# Editing a minibinder against a bacterial methyltransferase

The target is a bacterial methyltransferase, or possibly one domain of it. Its site spans a helix end, neighboring loops and the edge of a sheet, mixing hydrophobic and charged side chains.

Target sequence: MKKIRPTSGKVKQALFNILYDITGESFLDLFAGTGEIGLTAVKKGASQVIFVEKDRKRAEQIKKKVSKYTQNFKVITADAIKFLKNYKKEAFDIIFADPPYDYKDYEKLIDLALEKLSENGVFILEHRSDRHFGADEERTYGDTTLSFWRKA

Starting minibinder, 68 residues: QSAEDRAYLKEIRSSLDAELQRQRRLIIRAWNIAGPNKDSVIAPIKNKKGKSKRVEITRQEYEDLLAQ

Computed backbone of the complex, before any changes:
Amino acid sequence: MKKIRPTSGKVKQALFNILYDITGESFLDLFAGTGEIGLTAVKKGASQVIFVEKDRKRAEQIKKKVSKYTQNFKVITADAIKFLKNYKKEAFDIIFADPPYDYKDYEKLIDLALEKLSENGVFILEHRSDRHFGADEERTYGDTTLSFWRKA
Amino acid sequence: QSAEDRAYLKEIRSSLDAELQRQRRLIIRAWNIAGPNKDSVIAPIKNKKGKSKRVEITRQEYEDLLAQ
């Protein structure tokens, strides 16, 4: 079984520098993993952070880690696509997805994520640099690329 | 000019200031996403009625925005 690899510190720093000021915005971390991206959003003042992680043990680790900083968050143990299909509440200002490198459902993931963006929201996908998904903009950091879609 | 009038005007200005600050942040994000080599960026701007329109913001206008 392959080890889950977190987003690199350089990629994380670049992401939040690009997002600038996220104070008061809602943030969805779709493949939360260790929870570092969503936790960084909590620390930078996002008003609502939801972590989606399908592995129950990782989800419990995220809860323990984040509760040290805030009580205003949710961790959902679910598949990302299933979560997006079933989610009926308010849209998100920022949606971040870092699926595993062998992920097969990129097109469905992107379509569903874009449907759940608020007005002026942004979807960010972290993926291998040898892939392209028709994003509005890309930022490449070696073999890792951040792709950005802004809601029109 | 009453204290009530001044309080009311402050409330309206405070609301407008908060919306202007939110719009400023969205423009900066749009430039950060697009990158430093662009001459302009399209960003959604809300009018006083809360309706968005897409506005082309030039590099000079962006630099003026940052200088505030």
């Amino acid at each position: 079984m392959k080890k889950i690899r977190p987003t690199s510190g350089k990629v994380k720093q670049a992401l939040f520098n690009i997002l600038y000021d996220i104070t008061g915005e809602s943030f969805l971390d779709l493949f939360a993993g260790t929870g570092e991206i969503g936790l960084t959003a909590v620390k930078k003042g996002a008003s609502q952070v939801i972590f989606v992680e399908k592995d129950r043990k990782r989800a419990e680790q995220i809860k323990k880690k984040v509760s040290k900083y805030t009580q205003n968050f949710k961790v959902i143990t679910a598949d990302a696509i299933k979560f997006l299909k079933n989610y009926k509440k308010e849209a998100f200002d920022i949606i971040f997805a870092d699926p595993p490198y062998d992920y097969k459902d990129y097109e469905k993931l992107i379509d569903l994520a874009l449907e759940k963006l608020s007005e002026n929201g942004v979807f960010i996908l972290e993926h291998r640099s040898d892939r392209h998904f028709g994003a509005d903009e890309e930022r490449t950091y070696g073999d890792t690329t951040l792709s950005f879609w802004r809601k029109a | 000019q009453s204290a009530e009038d001044r309080a009311y005007l402050k409330e309206i200005r405070s609301s407008l200031d908060a919306e202007l600050q939110r719009q400023r942040r969205l423009i900066i994000r749009a430039w950060n996403i697009a990158g430093p080599n662009k001459d302009s960026v399209i960003a959604p701007i809300k009018n006083k009625k809360g309706k968005s329109k897409r506005v082309e913001i030039t590099r000079q206008e962006y630099e003026d925005l940052l200088a505030q």

The binder's second helix lies across target Ile18, Leu19 and Tyr20, while its first strand runs beside target Arg150. All structures and outcomes here come from computer prediction, with nothing measured in a laboratory. Every edit is made on the binder, and each mutant is compared with the current lead, initially the starting design.

## 1. Ile28Val

Problem. Binder Ile28, in the second helix, rests against target Tyr20. What does shortening it with Ile28Val do?

Solution. The mutant ranks about level and is set aside. Valine still reaches Tyr20, so the extra carbon seems dispensable.

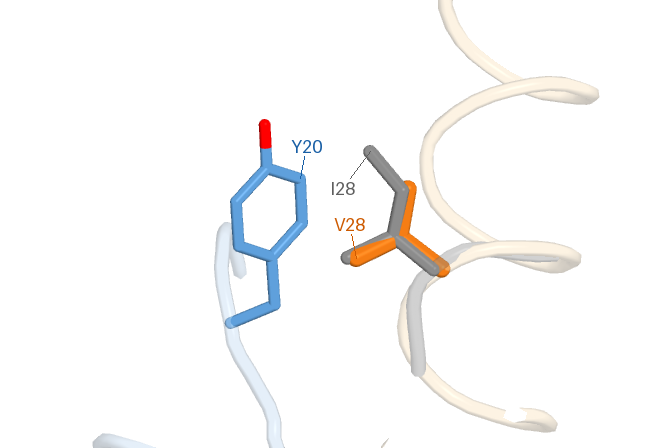
Ile28Val beside target Tyr20, with the old side chain gray, the new one orange and target residues blue. Dashes in these pictures mark polar contacts in a single prediction; only those that persist from model to model count as bonds in the text.

## 2. Arg24Met, Ile33Gln, Lys38Met

Problem. Helix residue Arg24 grazes target Tyr20, Ile33 nestles among target Ile18, Glu137, Phe148 and Arg150, and loop residue Lys38 pairs with target Glu137. How do Arg24Met, Ile33Gln and Lys38Met fare together?

Solution. The predicted loss is large, and the binder cannot be placed reliably. A polar group in a hydrophobic patch and a missing salt bridge are plausible causes, but cannot be separated.

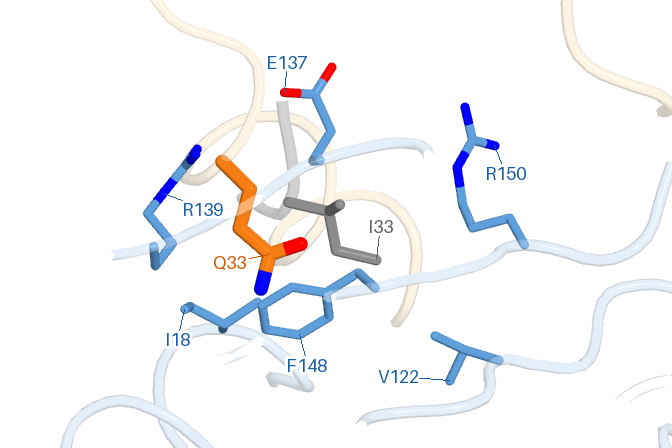
Ile33Gln overlaid on the earlier pose, among target Ile18, Val122, Glu137, Phe148 and Arg150.

## 3. Ile28Phe

Problem. Ile28 offers target Tyr20 an aliphatic surface. What happens with the ring of Ile28Phe?

Solution. This mutant ranks lower. Phenylalanine also touches Tyr20, so the contacts leave the drop unexplained.

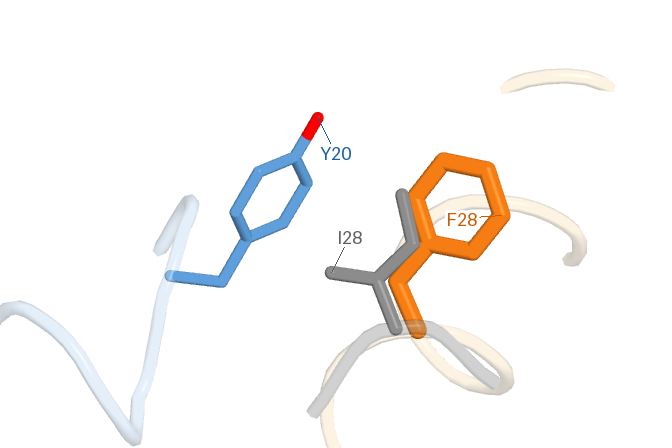
Ile28Phe next to target Tyr20.

## 4. Ala43Gln

Problem. Ala43, on the first strand, only brushes target Arg150. What follows from Ala43Gln?

Solution. The edit is expected to enhance affinity, and the mutant becomes the current lead. Glutamine hydrogen-bonds to target Asn120 and Arg150, while binder Pro44 and Arg54 engage target Ala152. A long, neutral amide probably suits these polar neighbors, which a methyl group cannot bond to.

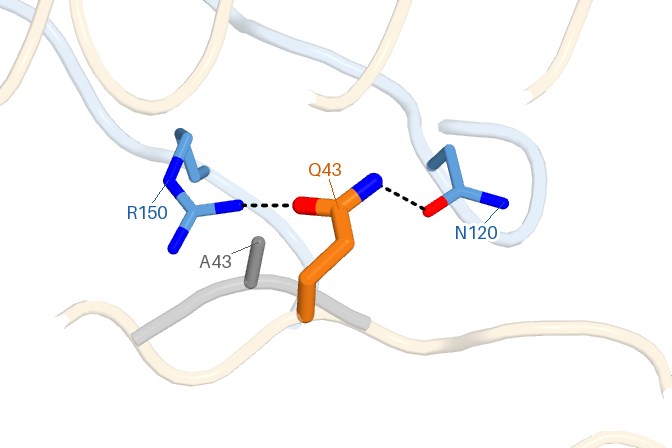
Ala43Gln with target Asn120 and Arg150.

## 5. Gly35Ser

Problem. Gly35, in the loop after the second helix, makes slight contact with target Arg139. How does Gly35Ser compare?

Solution. It ranks much lower. Serine gains a backbone hydrogen bond to Arg139, but binder Lys38 loses target Glu137, Ile42 its backbone bond to target Arg150, and Gln43 its bond to target Asn120. The loop may need a shape that glycine adopts most easily.

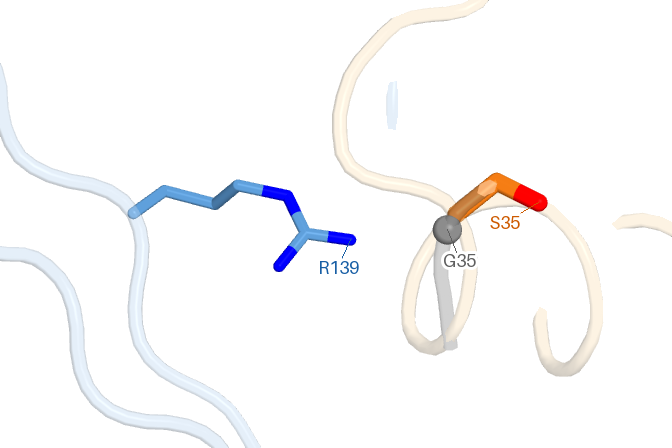
Gly35Ser near target Arg139.

## 6. Leu20Ala, Asn32Arg, Ala34Glu

Problem. In the second helix, Leu20 has no lasting target contact, Asn32 bonds to the backbone of target Asn17 and Ile18, and Ala34 skims target Glu137 and Arg139. What comes of Leu20Ala, Asn32Arg and Ala34Glu?

Solution. Predicted affinity hardly moves, and the current lead stays. Arg32 reaches target Tyr20 and Glu34 pairs with target Arg150. However, Glu34 also approaches the like-charged target Asp136, and binder Arg25 loses its salt bridge to target Asp21. These changes may cancel.

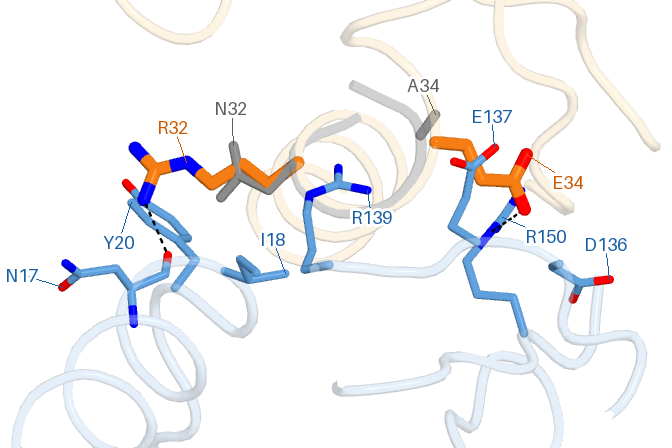
Asn32Arg and Ala34Glu with target Asn17, Ile18, Tyr20, Asp136, Glu137 and Arg150.

## 7. Asn32Met, Ile33Trp, Pro44Phe

Problem. Asn32 bonds to the target's helix end, Ile33 meets target Glu137, Phe148 and Arg150, and strand residue Pro44 touches target Asn120 and Ala152. How do Asn32Met, Ile33Trp and Pro44Phe perform?

Solution. The result is a predicted loss. Met32 turns to target Tyr20, and Phe44 forms a backbone bond to Asn120. Trp33 leaves Phe148 for target Ile18, Leu19 and Val122, while binder Arg29 loses its bond to the Leu19 backbone. Tryptophan may crowd that region, though no edit is isolated here.

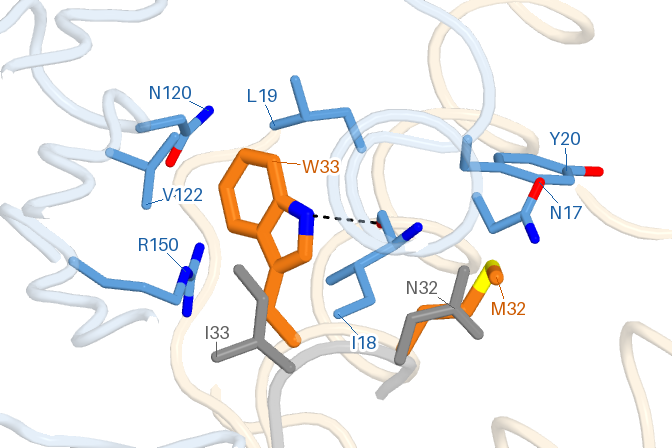
Ile33Trp and Asn32Met with target Ile18, Leu19, Tyr20, Val122 and Arg150.

## 8. Arg29Tyr

Problem. Helix residue Arg29 lies against target Leu19, bonds to the backbone of Leu19 and Asp21, and pairs with target Glu25. What is the effect of Arg29Tyr?

Solution. It is expected to reduce affinity sharply, and no dependable binding arrangement emerges. Tyrosine lacks the charge and multiple hydrogen-bond donors that this spot appears to need.

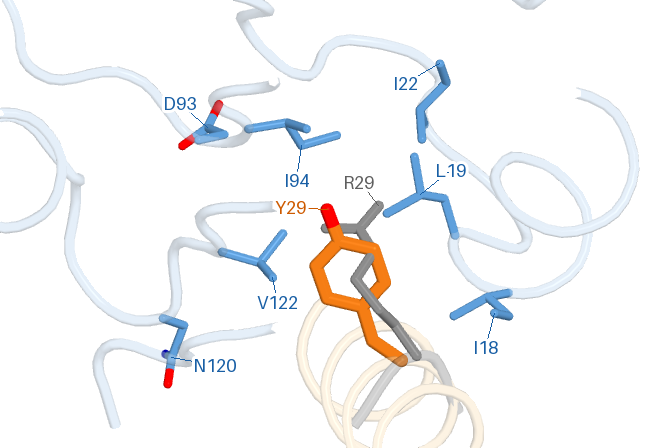
Arg29Tyr near target Ile18, Leu19, Ile22, Ile94 and Val122.

## 9. Arg25Tyr

Problem. One helical turn earlier, Arg25 contacts target Tyr20 and forms a salt bridge with target Asp21. Where does Arg25Tyr rank?

Solution. It roughly ties with the current lead, which is retained. Tyrosine touches both residues without the salt bridge, and binder Arg22 now pairs with target Glu25, perhaps compensating.

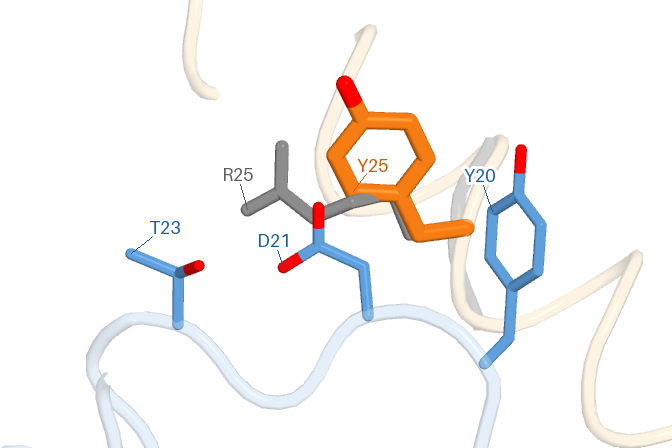
Arg25Tyr with target Tyr20, Asp21 and Thr23.

## 10. Ala34Gln, Gln43Val, Pro44Leu

Problem. Ala34 sits lightly by target Glu137 and Arg139, Gln43 bonds to target Asn120 and Arg150, and Pro44 touches target Asn120 and Ala152. What do Ala34Gln, Gln43Val and Pro44Leu bring?

Solution. They bring a large predicted loss, with the binder's placement uncertain. Valine cannot make glutamine's side-chain hydrogen bonds, although the other edits may also contribute.

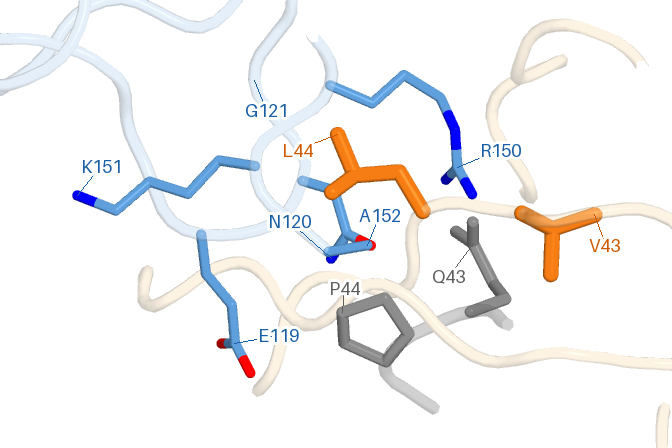
Pro44Leu and Gln43Val overlaid on the earlier pose, with target Glu119, Asn120, Arg150 and Ala152.

## 11. Ile28Ser, Ala34Val, Lys38Ser

Problem. Ile28 leans on target Tyr20, Ala34 borders target Glu137 and Arg139, and Lys38 pairs with Glu137. How do Ile28Ser, Ala34Val and Lys38Ser compare?

Solution. The mutant ranks far lower and yields no trustworthy complex. The serines remove hydrophobic surface and a positive charge, and valine is a poor helix former. Any of these could matter.

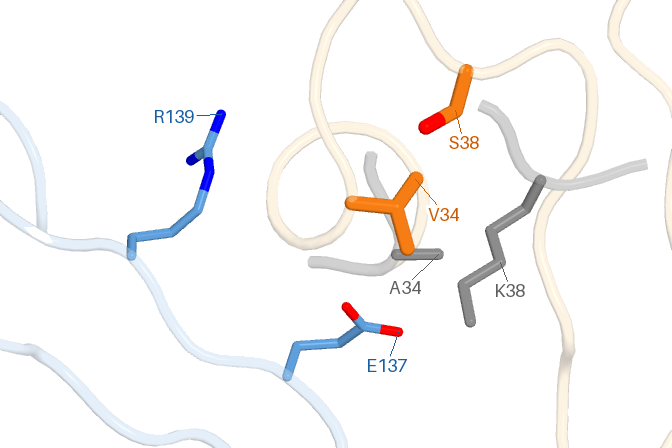
Ala34Val and Lys38Ser with target Glu137 and Arg139.

## 12. Arg24His, Gly35Asp, Val41Pro

Problem. Arg24, Gly35 and strand residue Val41 only graze target Tyr20, Arg139 and Arg150, respectively. What happens with Arg24His, Gly35Asp and Val41Pro?

Solution. Predicted affinity falls steeply. The strand relocates, bringing Pro41 against target Asn17 and Ile18, while binder Ile42 loses target Arg150 and Lys38 loses target Glu137. Replacing glycine or putting proline in a strand could each distort the backbone.

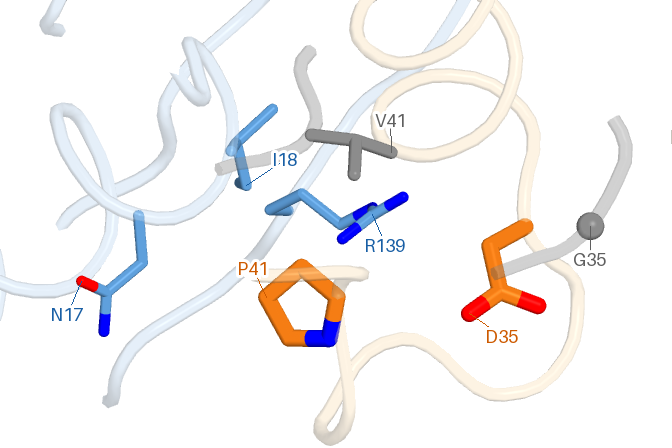
Val41Pro and Gly35Asp with target Asn17, Ile18 and Arg139, the old binder overlaid on the new pose.

## 13. Arg29Lys

Problem. Arg29 pairs with target Glu25 and bonds to the backbone of target Leu19 and Asp21. How does Arg29Lys, with the same charge, fare?

Solution. It ranks lower. Lysine keeps the salt bridge and touches Leu19, but the backbone bonds disappear. Arginine's broad guanidinium group evidently supplies more than charge.

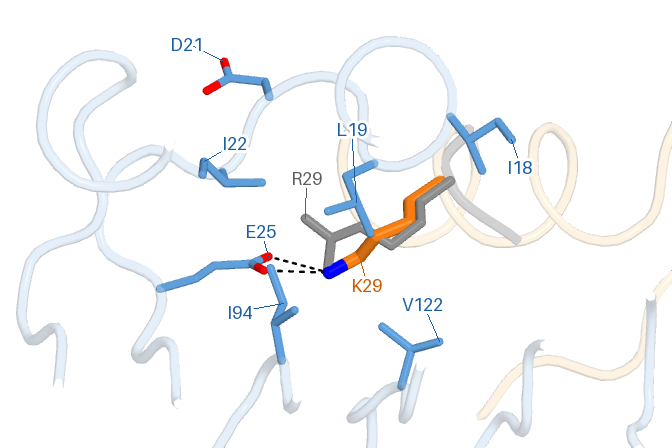
Arg29Lys with target Leu19, Asp21, Ile22 and Glu25.

## 14. Pro44Phe

Problem. Pro44 lies against target Asn120 and Ala152. What does Pro44Phe do alone?

Solution. It gives a predicted gain and joins Ala43Gln in the current lead. Phenylalanine keeps both contacts, reaches target Glu119 and makes a backbone bond to Asn120, although Gln43 stops bonding to that residue. Its larger surface and backbone NH, which proline lacks, probably help. The loss in mutant 7 therefore likely involves its other edits.

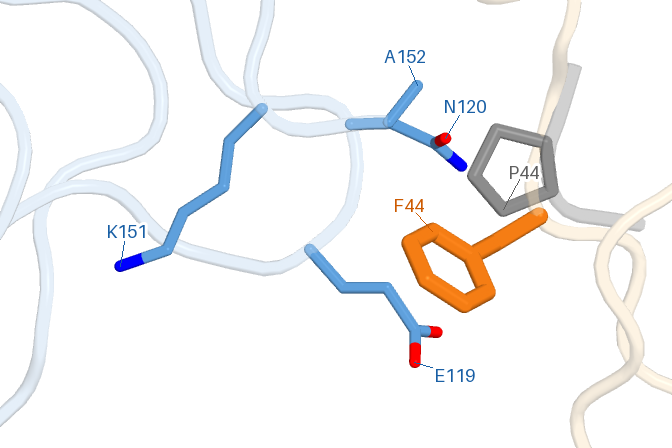
Pro44Phe with target Glu119, Asn120, Lys151 and Ala152.

## 15. Leu20Ala, Asn32Leu, Ile42Thr

Problem. Leu20 makes no persistent target contact, and Asn32 bonds to the backbone of target Ile18. Strand residue Ile42 makes a backbone bond to target Arg150 and touches target Ala152. What results from Leu20Ala, Asn32Leu and Ile42Thr?

Solution. The mutant ranks higher, and all three edits enter the current lead. Leu32 trades the Ile18 bond for contact with both Ile18 and target Tyr20, and binder Ile33 regains Ile18. Thr42 preserves the strand contacts, and Ala20 stays clear. Better hydrophobic coverage is plausible, but no single edit can take the credit.

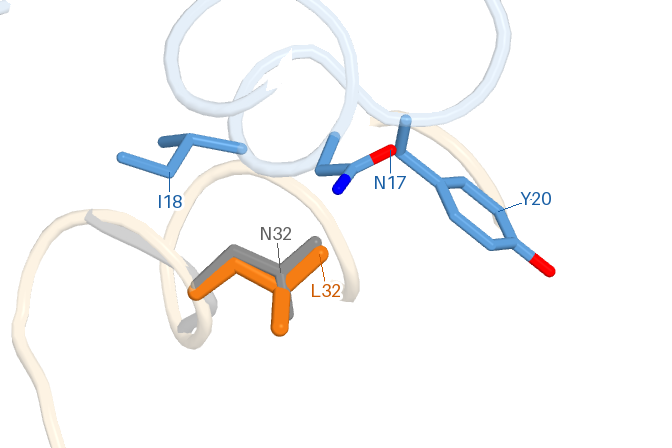
Asn32Leu with target Asn17, Ile18 and Tyr20.

## 16. Ile28Met

Problem. Ile28 still rests on target Tyr20. What does the flexible chain of Ile28Met change?

Solution. The ranking is essentially unchanged, so isoleucine stays. Methionine makes the same contact and seems to add nothing.

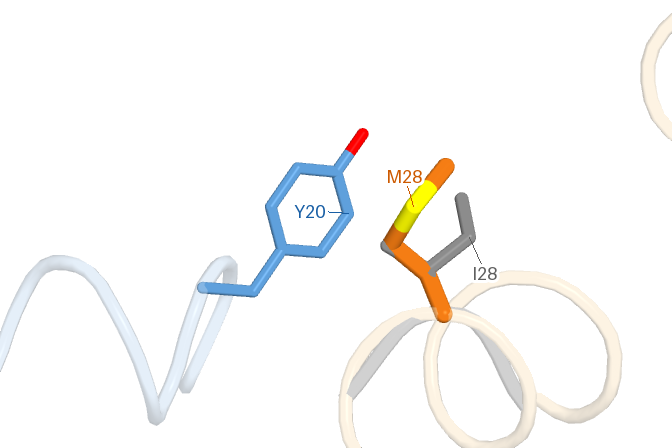
Ile28Met beside target Tyr20.

## 17. Ile28Tyr

Problem. How does Ile28Tyr fare at this same contact with target Tyr20?

Solution. It comes out about even and is not adopted. Tyrosine keeps the contact, with some reshuffling elsewhere. Ring size alone thus seems unlikely to explain phenylalanine's loss, though that mutant comes from an earlier lead.

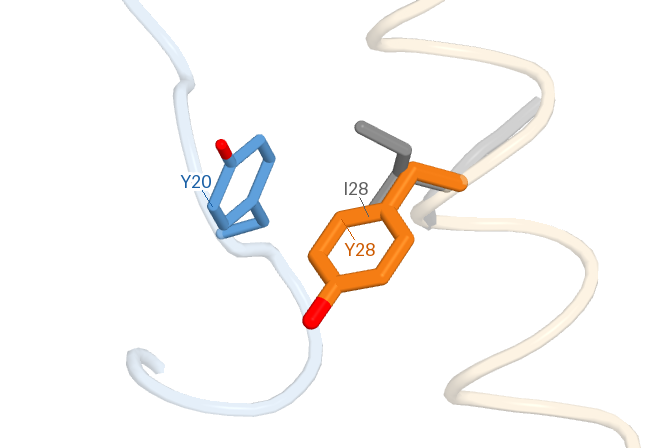
Ile28Tyr against target Tyr20.

## 18. Arg29Tyr

Problem. Arg29 still engages target Leu19, Asp21 and Glu25. What does Arg29Tyr do in the updated lead?

Solution. Again the predicted loss is large, and the binder finds no reliable position. Gains elsewhere apparently cannot replace arginine's polar network.

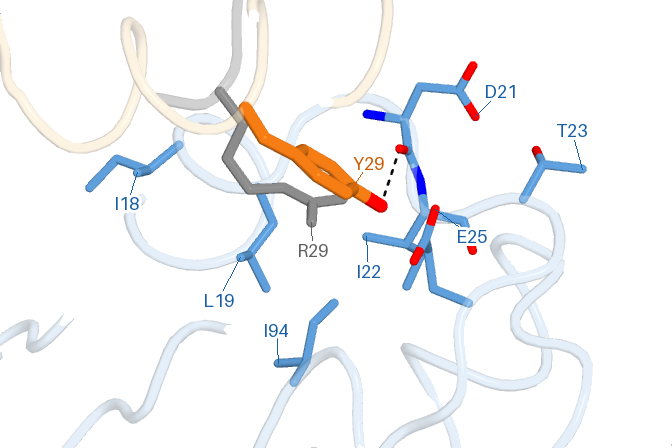
Arg29Tyr with target Leu19, Asp21, Ile22 and Glu25.

## 19. Leu26Ile

Problem. Helix residue Leu26 now only skims target Glu25 and Asn120. What is the effect of Leu26Ile?

Solution. Little change in affinity is predicted, and the current lead stands. Isoleucine remains just as peripheral. Binder Arg22 gains target Glu25 while Gln43 loses its bond to target Arg150, possibly an even trade.

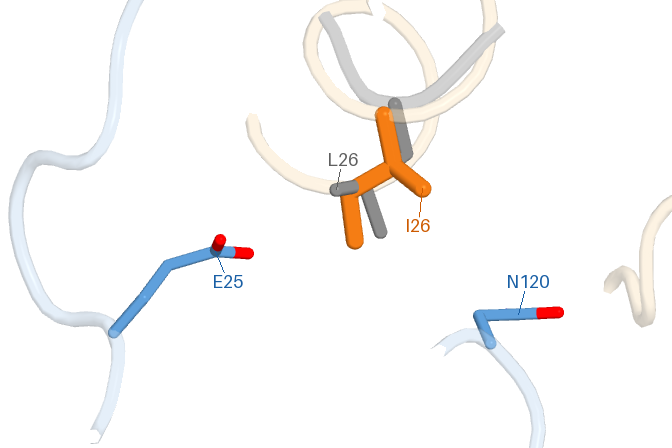
Leu26Ile near target Glu25 and Asn120.

## What this target wants from a binder

The best design is mutant 15, carrying Leu20Ala, Asn32Leu, Ile42Thr, Ala43Gln and Pro44Phe. It ranks far higher than the start, and its interface is predicted with confidence.

Final sequence: QSAEDRAYLKEIRSSLDAEAQRQRRLIIRAWLIAGPNKDSVTQFIKNKKGKSKRVEITRQEYEDLLAQ

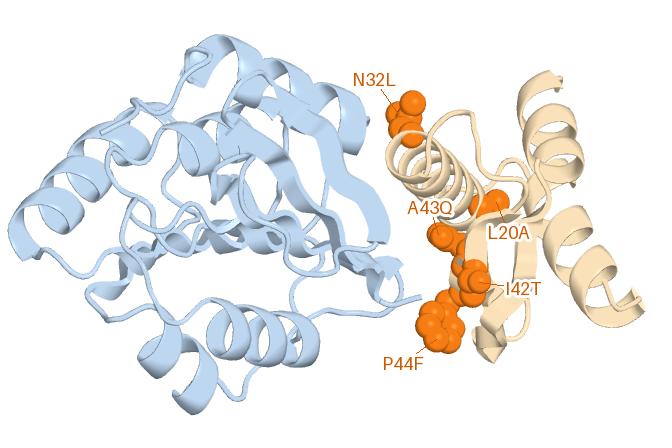
The final complex, with the target pale blue, the binder pale orange and side chains differing from the start as orange spheres.

On the binder's helix, the predictions favor arginine at 29, pairing with target Glu25 and bonding to the backbone of Leu19 and Asp21. Neither lysine nor tyrosine matches it. The best design places medium-sized hydrophobic residues at 32 and 33, covering target Ile18, Tyr20, Val122 and Phe148, though neither position is tested alone. Positions 25, 26 and 28 are more tolerant, apart from phenylalanine at 28.

On the strand, the predictions favor a backbone bond from 42 to target Arg150, glutamine at 43 beside Arg150 and Asn120, and phenylalanine at 44 against target Glu119, Asn120 and Ala152.

In the connecting loop, they favor glycine at 35 and, less certainly, lysine at 38 facing target Glu137. On the evidence of combined edits only, they also discourage glutamine or tryptophan at 33 and proline at 41. Above all, they disfavor replacing binder Arg29 or disturbing the loop that joins helix to strand.